Interviewer: This site on bacterial alpha-ribazole phosphatase mixes charged and polar groups with greasy side chains, so a binder has to cover nonpolar surface while compensating the polar groups it strips of water. Our binder is a nanobody.

The target sequence is: MKDYTRLYLVRHGQVEGFARMTANGHTDVDINETGVAQMNSLAERLRLVEINAIYATGLKRTEKGARIIGQHHSVPIKTEPDLKEIFFGDWDGMPLDEIERMHPGELDKRYSDIAGYRPPNGENMADVSKRVLRCLKEILIEAPGKNILIVAHGGVNRLIICNALGLPVKDIFNVQQDYGCLNIIDYYPENRLIRLMNG

The starting nanobody is: QVQLVESGGGLVQAGGSLRLSCAASGFTLSSSYVYWYRQAPGKEREWVAAISTAGGDTRYADSVKGRFTISRDNAKNTVYLQMNSLKPEDTAVYYCNVNKDGMGLWGGLYWGQGTQVTVSA

The two are predicted to dock like this:
């Protein structure tokens, strides 16, 4: 048994409706044809990798991505709702231009205080960090020496990567996460090693 | 400082063509999704076209499909909207906008002054 756990951390592929900027937190949009192609490409890259556990978040876009990658692995997909994207509250599912029109300046306030700003009835990124990192800790404790795959979201992946690098939540914009990207993080008992970021 | 500048608007007769430009400074457009919107007098702002990052996936509103083409020139950090076969109903102020990483609220959302397009009968 190796002395580290390897996390294959994936962002889901491009989603339906990408052509109009929309606050898709818990709104359950699925990946589109480009997104499926992105997940198929990643499935081929991971075809020969031993994966011992697969997690998705319960949203269509991560579940479908996980199924596409998982077709080459004999491992069931476990759903972890605590890994879902930020809930945007009253803004969830709304086009960004409509949010700006109805609530002038509020998007800029959020961008300037990503950790603390909470959309009405929604989460801030500190809330998301708390649930995501707790869930990840439990996954890692149960998987010593294993290779695990998580198919999650842009915000969630940024939080996990920032945590591995020792960066605060306010710095998540320093981390790029393209649709269909792969990250690889080795978790040792006392440290972390980023093997790949946004690959 | 992040800025977007739209240009290329003007007065044109129906059936004519215009090429709009969206030039960015303070960040690199090649890593961003770029959108064109338009707003006619007294109407809501409506989406016109979108282009993904360097992958070239493009989408168009039904009202402009086949007549408008969105493209990018990453060396000039600029996105274009080629508008052909223009109609009076295309009269509007045209705006470009960006989503720096395709994630909506994770990047900056900026609206410029726009560029006026007027199509005469």
């Amino acid at each position: 048994m190796k002395d580290y756990t390897r996390l294959y951390l994936v962002r889901h592929g491009q989603v339906e409706g990408f052509a109009r900027m929309t606050a898709n937190g818990h709104t359950d949009v699925d990946i589109n044809e480009t997104g499926v192609a992105q997940m198929n490409s990643l499935a081929e890259r991971l075809r020969l990798v031993e994966i011992n556990a697969i997690y998705a978040t319960g949203l269509k876009r991560t579940e479908k991505g996980a199924r596409i990658i998982g077709q080459h692995h004999s491992v069931p997909i476990k759903t972890e709702p605590d890994l879902k994207e930020i809930f945007f509250g009253d803004w969830d599912g709304m086009p960004l231009d409509e949010i700006e029109r109805m609530h002038p300046g509020e998007l800029d306030k959020r961008y300037s205080d990503i950790a603390g700003y909470r959309p009405p009835n929604g989460e801030n990124m500190a809330d998301v960090s708390k649930r995501v990192l707790r869930c990840l800790k439990e996954i890692l404790i149960e998987a010593p020496g294993k290779n695990i795959l998580i198919v999650a979201h842009g915000g969630v992946n940024r939080l996990i990567i920032c945590n591995a690098l020792g960066l605060p939540v306010k710095d998540i914009f320093n981390v790029q996460q393209d649709y269909g990207c792969l990250n690889i993080i080795d978790y040792y008992p006392e440290n972390r090693l980023i093997r790949l970021m946004n690959g | 400082q992040v800025q977007l500048v739209e240009s290329g608007g003007g007065l044109v007769q129906a059936g004519g063509s215009l090429r709009l430009s969206c030039a960015a400074s303070g960040f690199t457009l090649s890593s961003s999704y770029v959108y064109w919107y338009r707003q006619a007098p007294g109407k809501e702002r409506e989406w016109v076209a979108a282009i993904s990052t360097a992958g070239g996936d493009t989408r168009y509103a039904d009202s402009v499909k086949g007549r408008f083409t969105i493209s990018r020139d990453n060396a000039k950090n600029t996105v274009y909207l080629q508008m052909n076969s223009l109609k009076p109903e295309d009269t509007a102020v045209y705006y470009c906008n960006v989503n720096k990483d395709g994630m909506g609220l994770w990047g900056g959302l900026y609206w410029g002054q726009g560029t006026q397009v007027t199509v005469s009968a």

What are the comparisons based on?

Designer: Structures and binding changes alike come from a model's prediction of each interface, not from measurement. Each mutant is compared with the reference, the best design so far.

Interviewer: The binder's Ser52 only grazes target Gln14. Does proline in place of Ser52 make the binder less effective?

Designer: Yes, far less effective, by prediction. No reliable bound arrangement emerges. Proline may distort the backbone of the CDR2 loop.

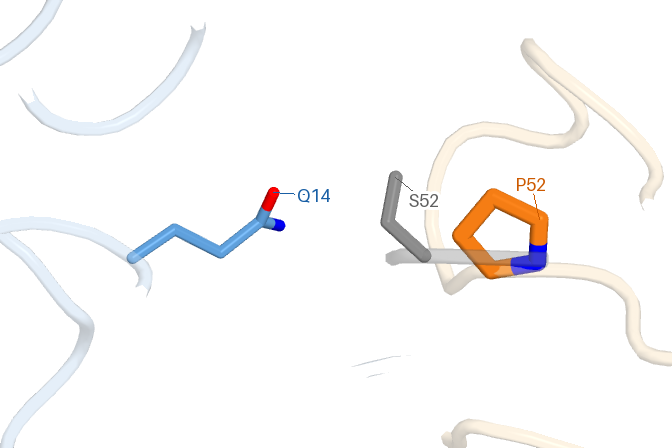
Proline in place of Ser52 near target Gln14, with the old side chain gray, the new one orange and target residues blue. These views use one predicted model apiece and draw its polar contacts as dashes; some don't hold up in repeat predictions, and the text doesn't count them.

Interviewer: In CDR3, Leu105 lies against target Ala23, Phe88, Trp91, Leu96, Leu107 and Arg110. With arginine in its place, how does binding compare?

Designer: It is predicted to be comparable, and leucine stays. The binder shifts, Arg105 meets target Tyr111, and binder Asp101 gains a salt bridge to target Arg11. New polar contacts may offset the lost packing.

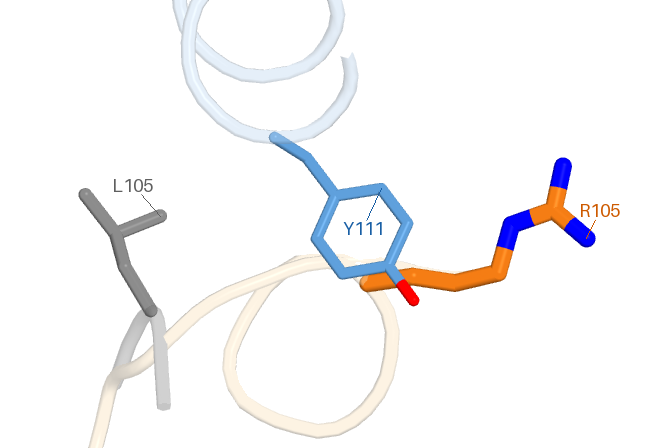
Arginine in place of Leu105 near target Tyr111, with the old binder overlaid on the new pose.

Interviewer: Is it favourable to combine phenylalanine in place of Tyr33, valine in place of Ser52 and phenylalanine in place of Gly108?

Designer: Tyr33 hydrogen-bonds to target Gln14, which Ser52 grazes, and Gly108 brushes target Tyr111. The prediction is unfavourable. In a shifted pose, Phe33 meets target Met21 and Leu96, Val52 target Asp97, and Phe108 target Phe173. Binder Tyr35 and Trp47 lose target Ala19, a plausible cost that cannot be assigned to one mutation.

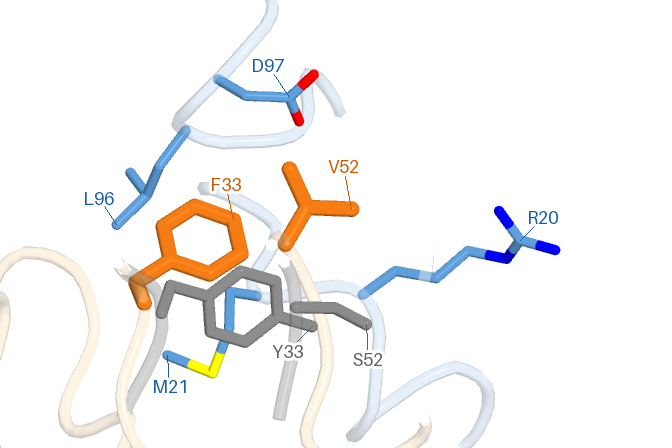
Phenylalanine in place of Tyr33 and valine in place of Ser52 near target Arg20, Met21, Leu96 and Asp97, with the old binder overlaid.

Interviewer: Is leucine alone in place of Gly108, beside target Tyr111, an improvement or a regression?

Designer: A predicted improvement, and it becomes the reference. Leu108 makes no lasting contact, but binder Tyr37 gains target Met21 and binder Trp47 gains target Arg20. Replacing a flexible glycine may steady the loop.

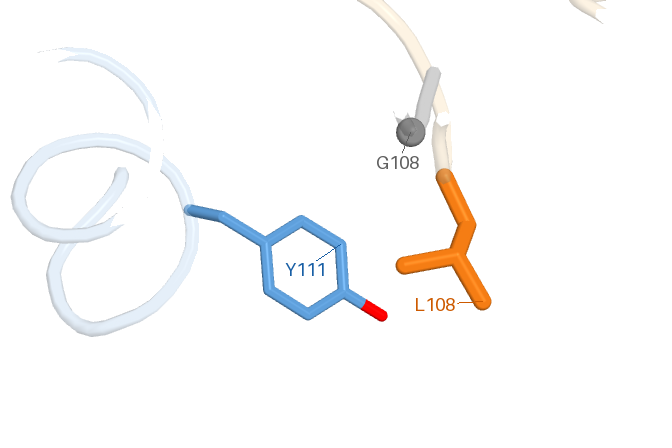
Leucine in place of Gly108 near target Tyr111.

Interviewer: Besides bonding to target Gln14, the binder's Tyr33 rests on target Phe18 and Tyr179. What is the effect of isoleucine in its place?

Designer: Negative, in the model. Ile33 keeps both aromatic neighbours but cannot make the hydrogen bond, which may be the cost in this pose.

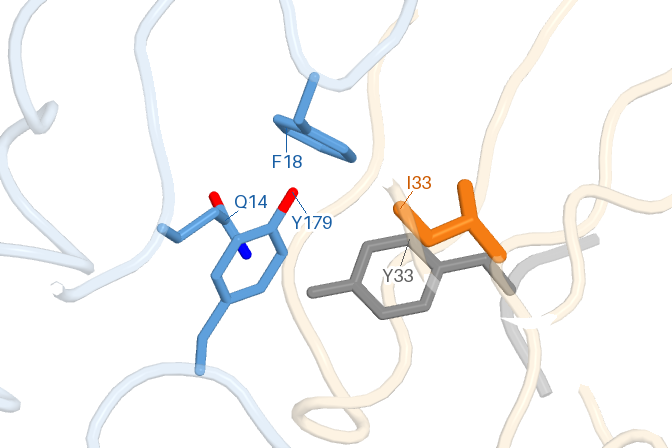
Isoleucine in place of Tyr33 near target Gln14, Phe18 and Tyr179.

Interviewer: Asn99, in CDR3, leans on target Met21. Does aspartate in its place weaken binding?

Designer: No, predicted binding is stronger, and Asp99 is carried forward. It still touches Met21, while binder Ala50 and Ser52 gain target Phe18. The contacts don't explain why the charge helps.

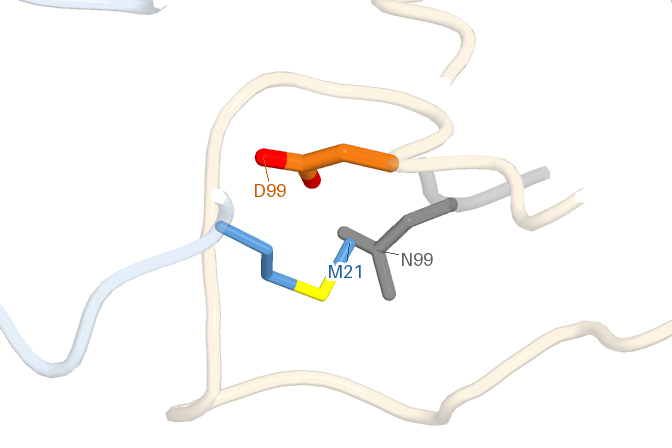
Aspartate in place of Asn99 near target Met21.

Interviewer: How does the binder compare with phenylalanine in place of Leu29, isoleucine in place of Tyr33 and glutamate in place of Met103?

Designer: In CDR1, Leu29 has no regular partner and Tyr33 touches target Gln14, Phe18 and Tyr179. In CDR3, Met103 lies against target Gly154 and Arg158. The mutant is predicted to bind better, and all three mutations are kept.

The pose shifts. Glu103 forms salt bridges with target Arg11 and Arg61 and hydrogen bonds with target His12 and Asn24. Ile33 retains only target Phe18, and Phe29 finds no steady partner. A carboxylate in this basic pocket probably drives the gain, especially as Ile33 alone fares worse, but no mutant isolates it.

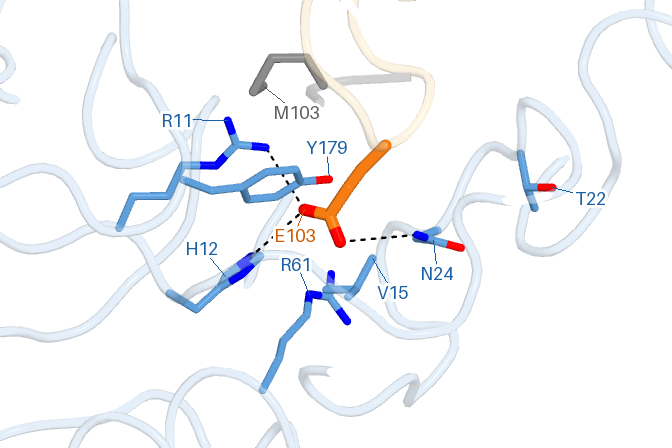
Glutamate in place of Met103 near target Arg11, His12, Asn24 and Arg61.

Interviewer: The backbone of Gly107, in CDR3, hydrogen-bonds to target Tyr111. Is glutamate in its place favourable?

Designer: No, the prediction is strongly unfavourable. Glu107 lies against target Phe173 instead, and binder Asp57 loses its bond to target Gln14. The loop may need glycine's small size or backbone freedom.

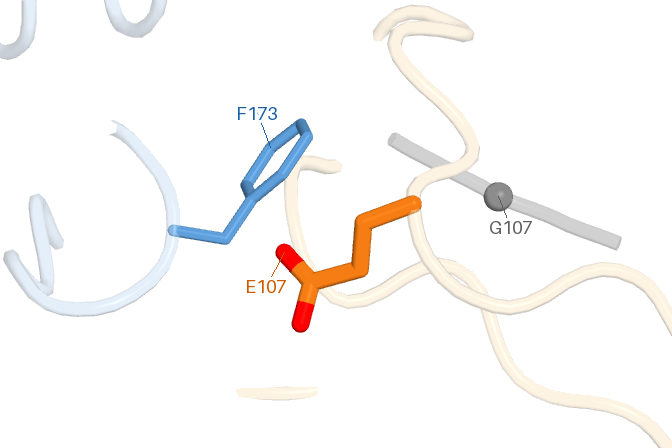
Glutamate in place of Gly107 near target Phe173, with the old binder overlaid.

Interviewer: Tyr35, in CDR1, bonds to the backbone of target Phe18 and contacts target Arg20 and Met21. Is lysine in its place an improvement or a regression?

Designer: A large predicted regression, with no dependable pose. Lysine probably cannot replace the ring's packing, and it would bring positive charge near Arg20.

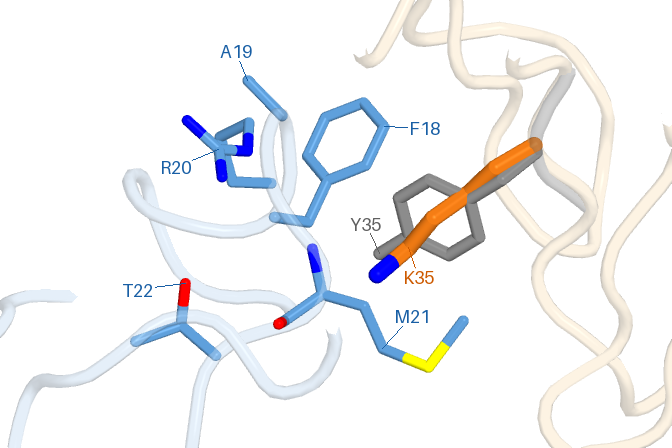
Lysine in place of Tyr35, laid onto the earlier pose, near target Phe18, Arg20 and Met21.

Interviewer: Leu105 now touches target Phe173, and its backbone bonds to target Arg110. What is the effect of valine in its place?

Designer: Sharply negative, as computed. Both contacts survive, so they don't explain it. Binder Glu103 ends up near the like charge of target Glu85, so perhaps the shorter, beta-branched residue seats the loop differently.

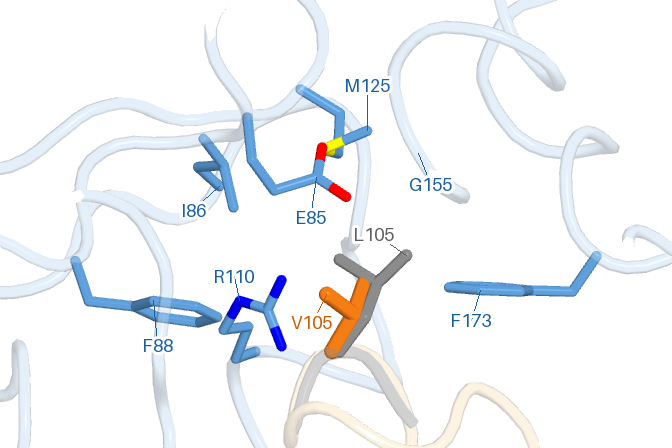
Valine in place of Leu105 near target Glu85, Arg110 and Phe173.

Interviewer: Does aspartate in place of Gly107, the backbone partner of target Tyr111, make the binder less effective?

Designer: Yes, much less effective in the model. Asp107 only skims Tyr111, and binder Glu103 loses packing against target Val15 and Asn24. Both acids fare badly here, which could reflect either their charge or the loss of glycine.

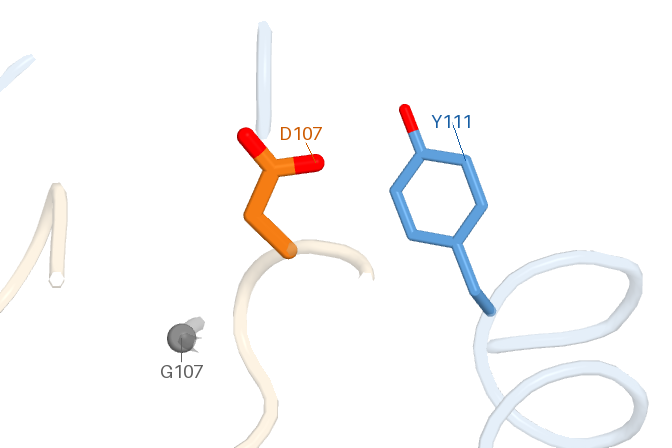
Aspartate in place of Gly107 near target Tyr111, with the old binder overlaid.

Interviewer: How does binding compare after putting tryptophan in place of Tyr35, histidine in place of Glu103 and methionine in place of Leu108?

Designer: Tyr35 holds the target's Phe18 loop, Glu103 pairs with target Arg11 and Arg61, and Leu108 now touches target Met21, Leu96 and Asp97. Predicted binding is far worse. Trp35 and Met108 keep most of those contacts, but His103 makes only glancing ones. The lost salt bridges are the likeliest cause, though the mutations come together.

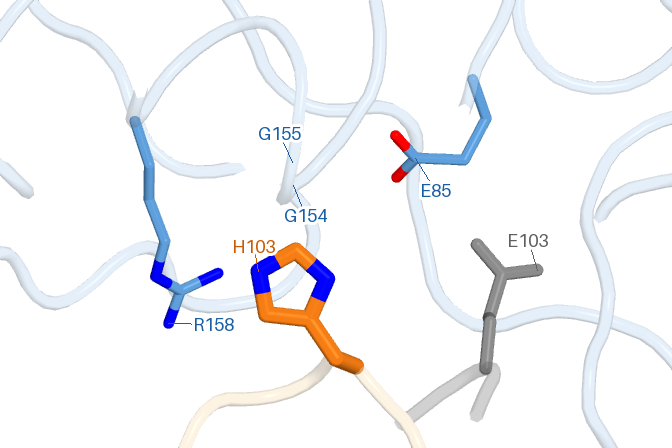
Histidine in place of Glu103 near target Glu85, Gly154, Gly155 and Arg158, with the old binder overlaid.

Interviewer: Would alanine in place of Leu105, proline in place of Trp106 and isoleucine in place of Leu109 be favourable together?

Designer: In this CDR3 stretch, Leu105 touches target Phe173, Leu109 target Tyr111, and Trp106 both. The prediction is very unfavourable. Ala105 keeps Phe173, Pro106 meets target Arg110, and Ile109 meets target Leu96. Binder Glu103 and Gly104 lose their backbone bonds to target Asn24 and Thr22, suggesting that the combination deforms the loop.

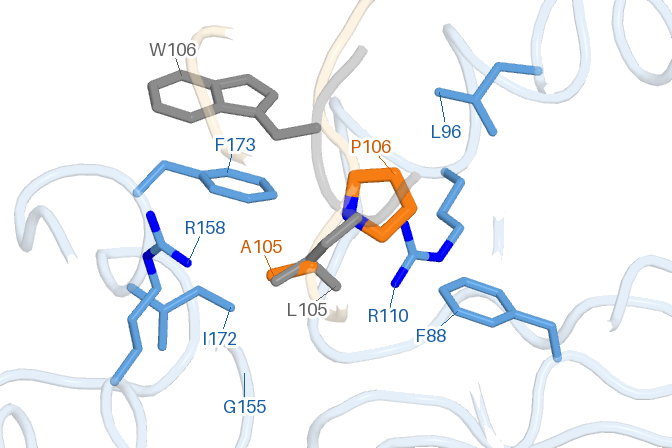
Alanine in place of Leu105 and proline in place of Trp106 near target Leu96, Arg110 and Phe173.

Interviewer: Take valine in place of Ile33, threonine in place of Val98 and glycine in place of Lys100. Improvement or regression?

Designer: Ile33 rests on target Phe18. In CDR3, Val98 grazes target Met21, and Lys100 target Arg158 and Gln176. This is a large computed regression. The binder moves, Val33 touches target Gln14, Phe18 and Tyr179, and the other two have no lasting partners. Binder Asp57 loses its hydrogen bonds, and binder Glu44 its salt bridge to target Arg101. The original residues may help position the loops.

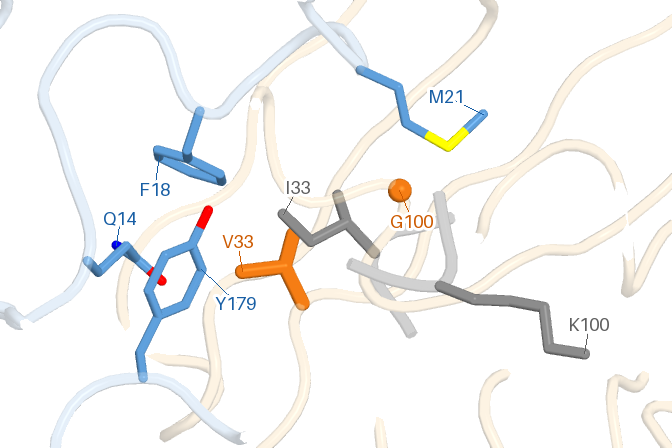
Valine in place of Ile33 and glycine in place of Lys100 near target Gln14, Phe18, Met21 and Tyr179.

Interviewer: Leu108 sits against target Met21, Leu96 and Asp97. What does isoleucine in its place do to binding?

Designer: Positive is the prediction, so this becomes the reference. Ile108 meets target Asp108 and Tyr111, and the backbone of binder Trp106 gains a bond to target Arg110, although binder Gly107 loses its bond to Tyr111. Branching nearer the backbone may favour a better-fitting loop shape.

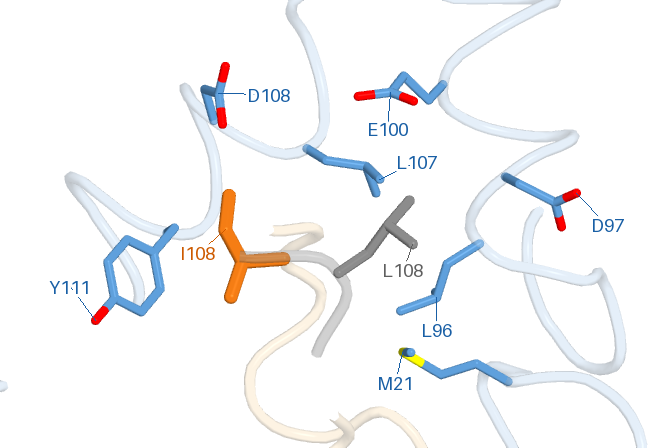
Isoleucine in place of Leu108 near target Met21, Leu96, Asp97, Asp108 and Tyr111.

Interviewer: Asp57, in CDR2, hydrogen-bonds to target Gln14 and Thr34 and touches target Phe18. Does asparagine in its place make the binder less effective?

Designer: Yes, far less, according to the model, which cannot place the binder with confidence. The two residues are similar in size, so the charge or the paired acceptor oxygens probably matter.

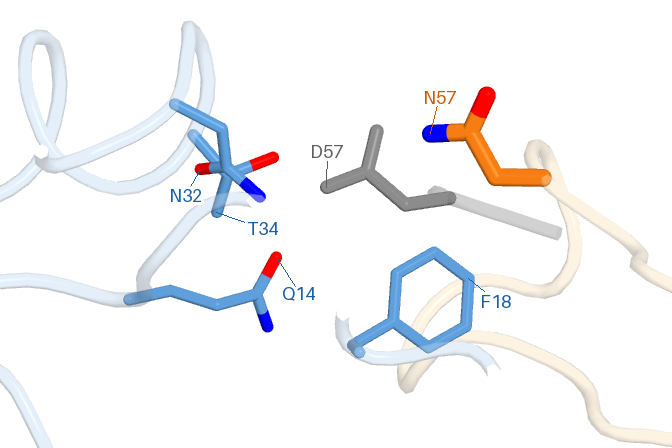
Asparagine in place of Asp57 near target Gln14, Phe18, Asn32 and Thr34.

Interviewer: Leu109 now nestles among target Met21, Leu96, Asp97, Glu100 and Leu107. How does isoleucine in its place compare?

Designer: It is predicted to bind far worse. The pose shifts, Ile109 keeps only Leu96, and binder Asp101 loses its salt bridge to target Arg11. This patch seems to need leucine's shape as well as its greasiness.

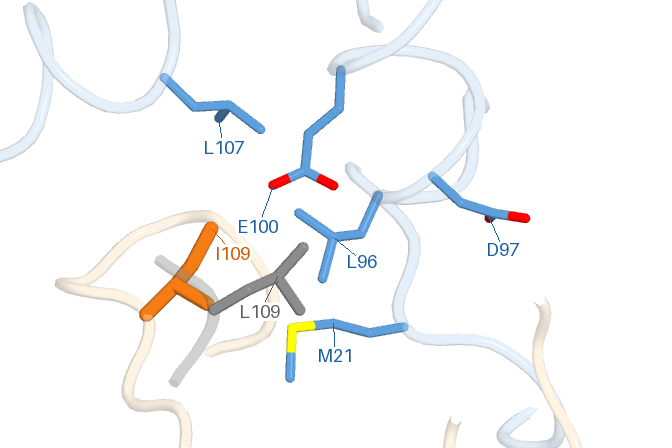
Isoleucine in place of Leu109 near target Met21, Leu96, Asp97, Glu100 and Leu107.

Interviewer: Is it favourable to put isoleucine in place of Ala50, tyrosine in place of Val98 and phenylalanine in place of Leu105?

Designer: Ala50, in CDR2, abuts target Phe18 and Ala19, Val98 brushes target Met21, and Leu105 contacts target Arg110, Gly155, Arg158 and Phe173. The prediction is highly unfavourable, with no trustworthy pose. All three side chains grow, so crowding is plausible, but none can be singled out.

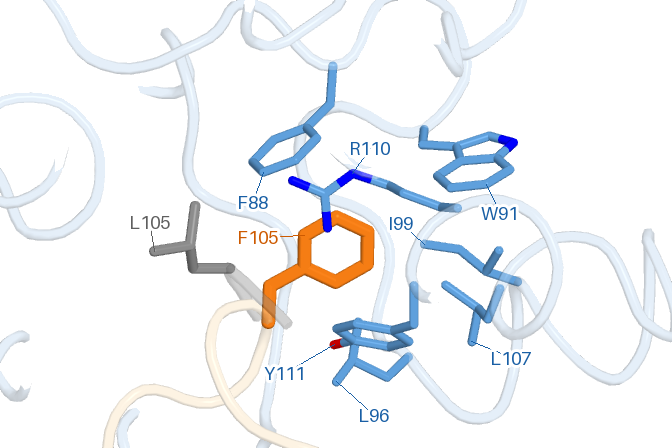
Phenylalanine in place of Leu105 near target Phe88, Trp91, Leu96 and Arg110.

Interviewer: Which design is best overall?

Designer: The one carrying Phe29, Ile33, Asp99, Glu103 and Ile108. It is predicted to bind far better than the start, with a confidently modelled interface.

Its sequence is: QVQLVESGGGLVQAGGSLRLSCAASGFTFSSSIVYWYRQAPGKEREWVAAISTAGGDTRYADSVKGRFTISRDNAKNTVYLQMNSLKPEDTAVYYCNVDKDGEGLWGILYWGQGTQVTVSA

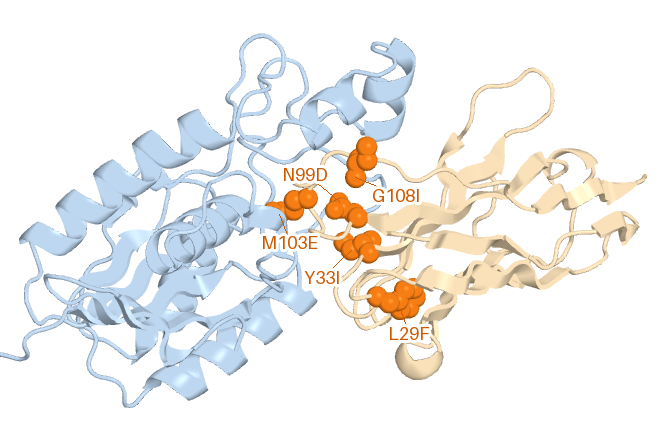
The final complex, with the target pale blue, the binder pale orange and side chains that differ from the start as orange spheres.

Interviewer: What does this target want from a binder?

Designer: The predictions favour acids in CDR3 facing the basic pocket: Glu103 for target Arg11 and Arg61, and Asp101 for target Arg11 and Arg158. They also prefer aspartate to asparagine at binder position 99. Further along, they favour hydrophobic side chains of particular shapes, with Leu105 and Trp106 against target Phe173, Ile108 against target Tyr111, and Leu109 against target Met21 and Leu96. Around the target's Phe18 loop, they favour the aromatic hydrogen-bond donors Tyr35 and Trp47 on the binder, along with the carboxylate of its Asp57.

In the binder, they argue against proline at 52, lysine at 35, asparagine at 57 and acids in place of Gly107. Even conservative swaps depend on position: beta-branching is predicted to help at 108 and to cost heavily at 105 and 109.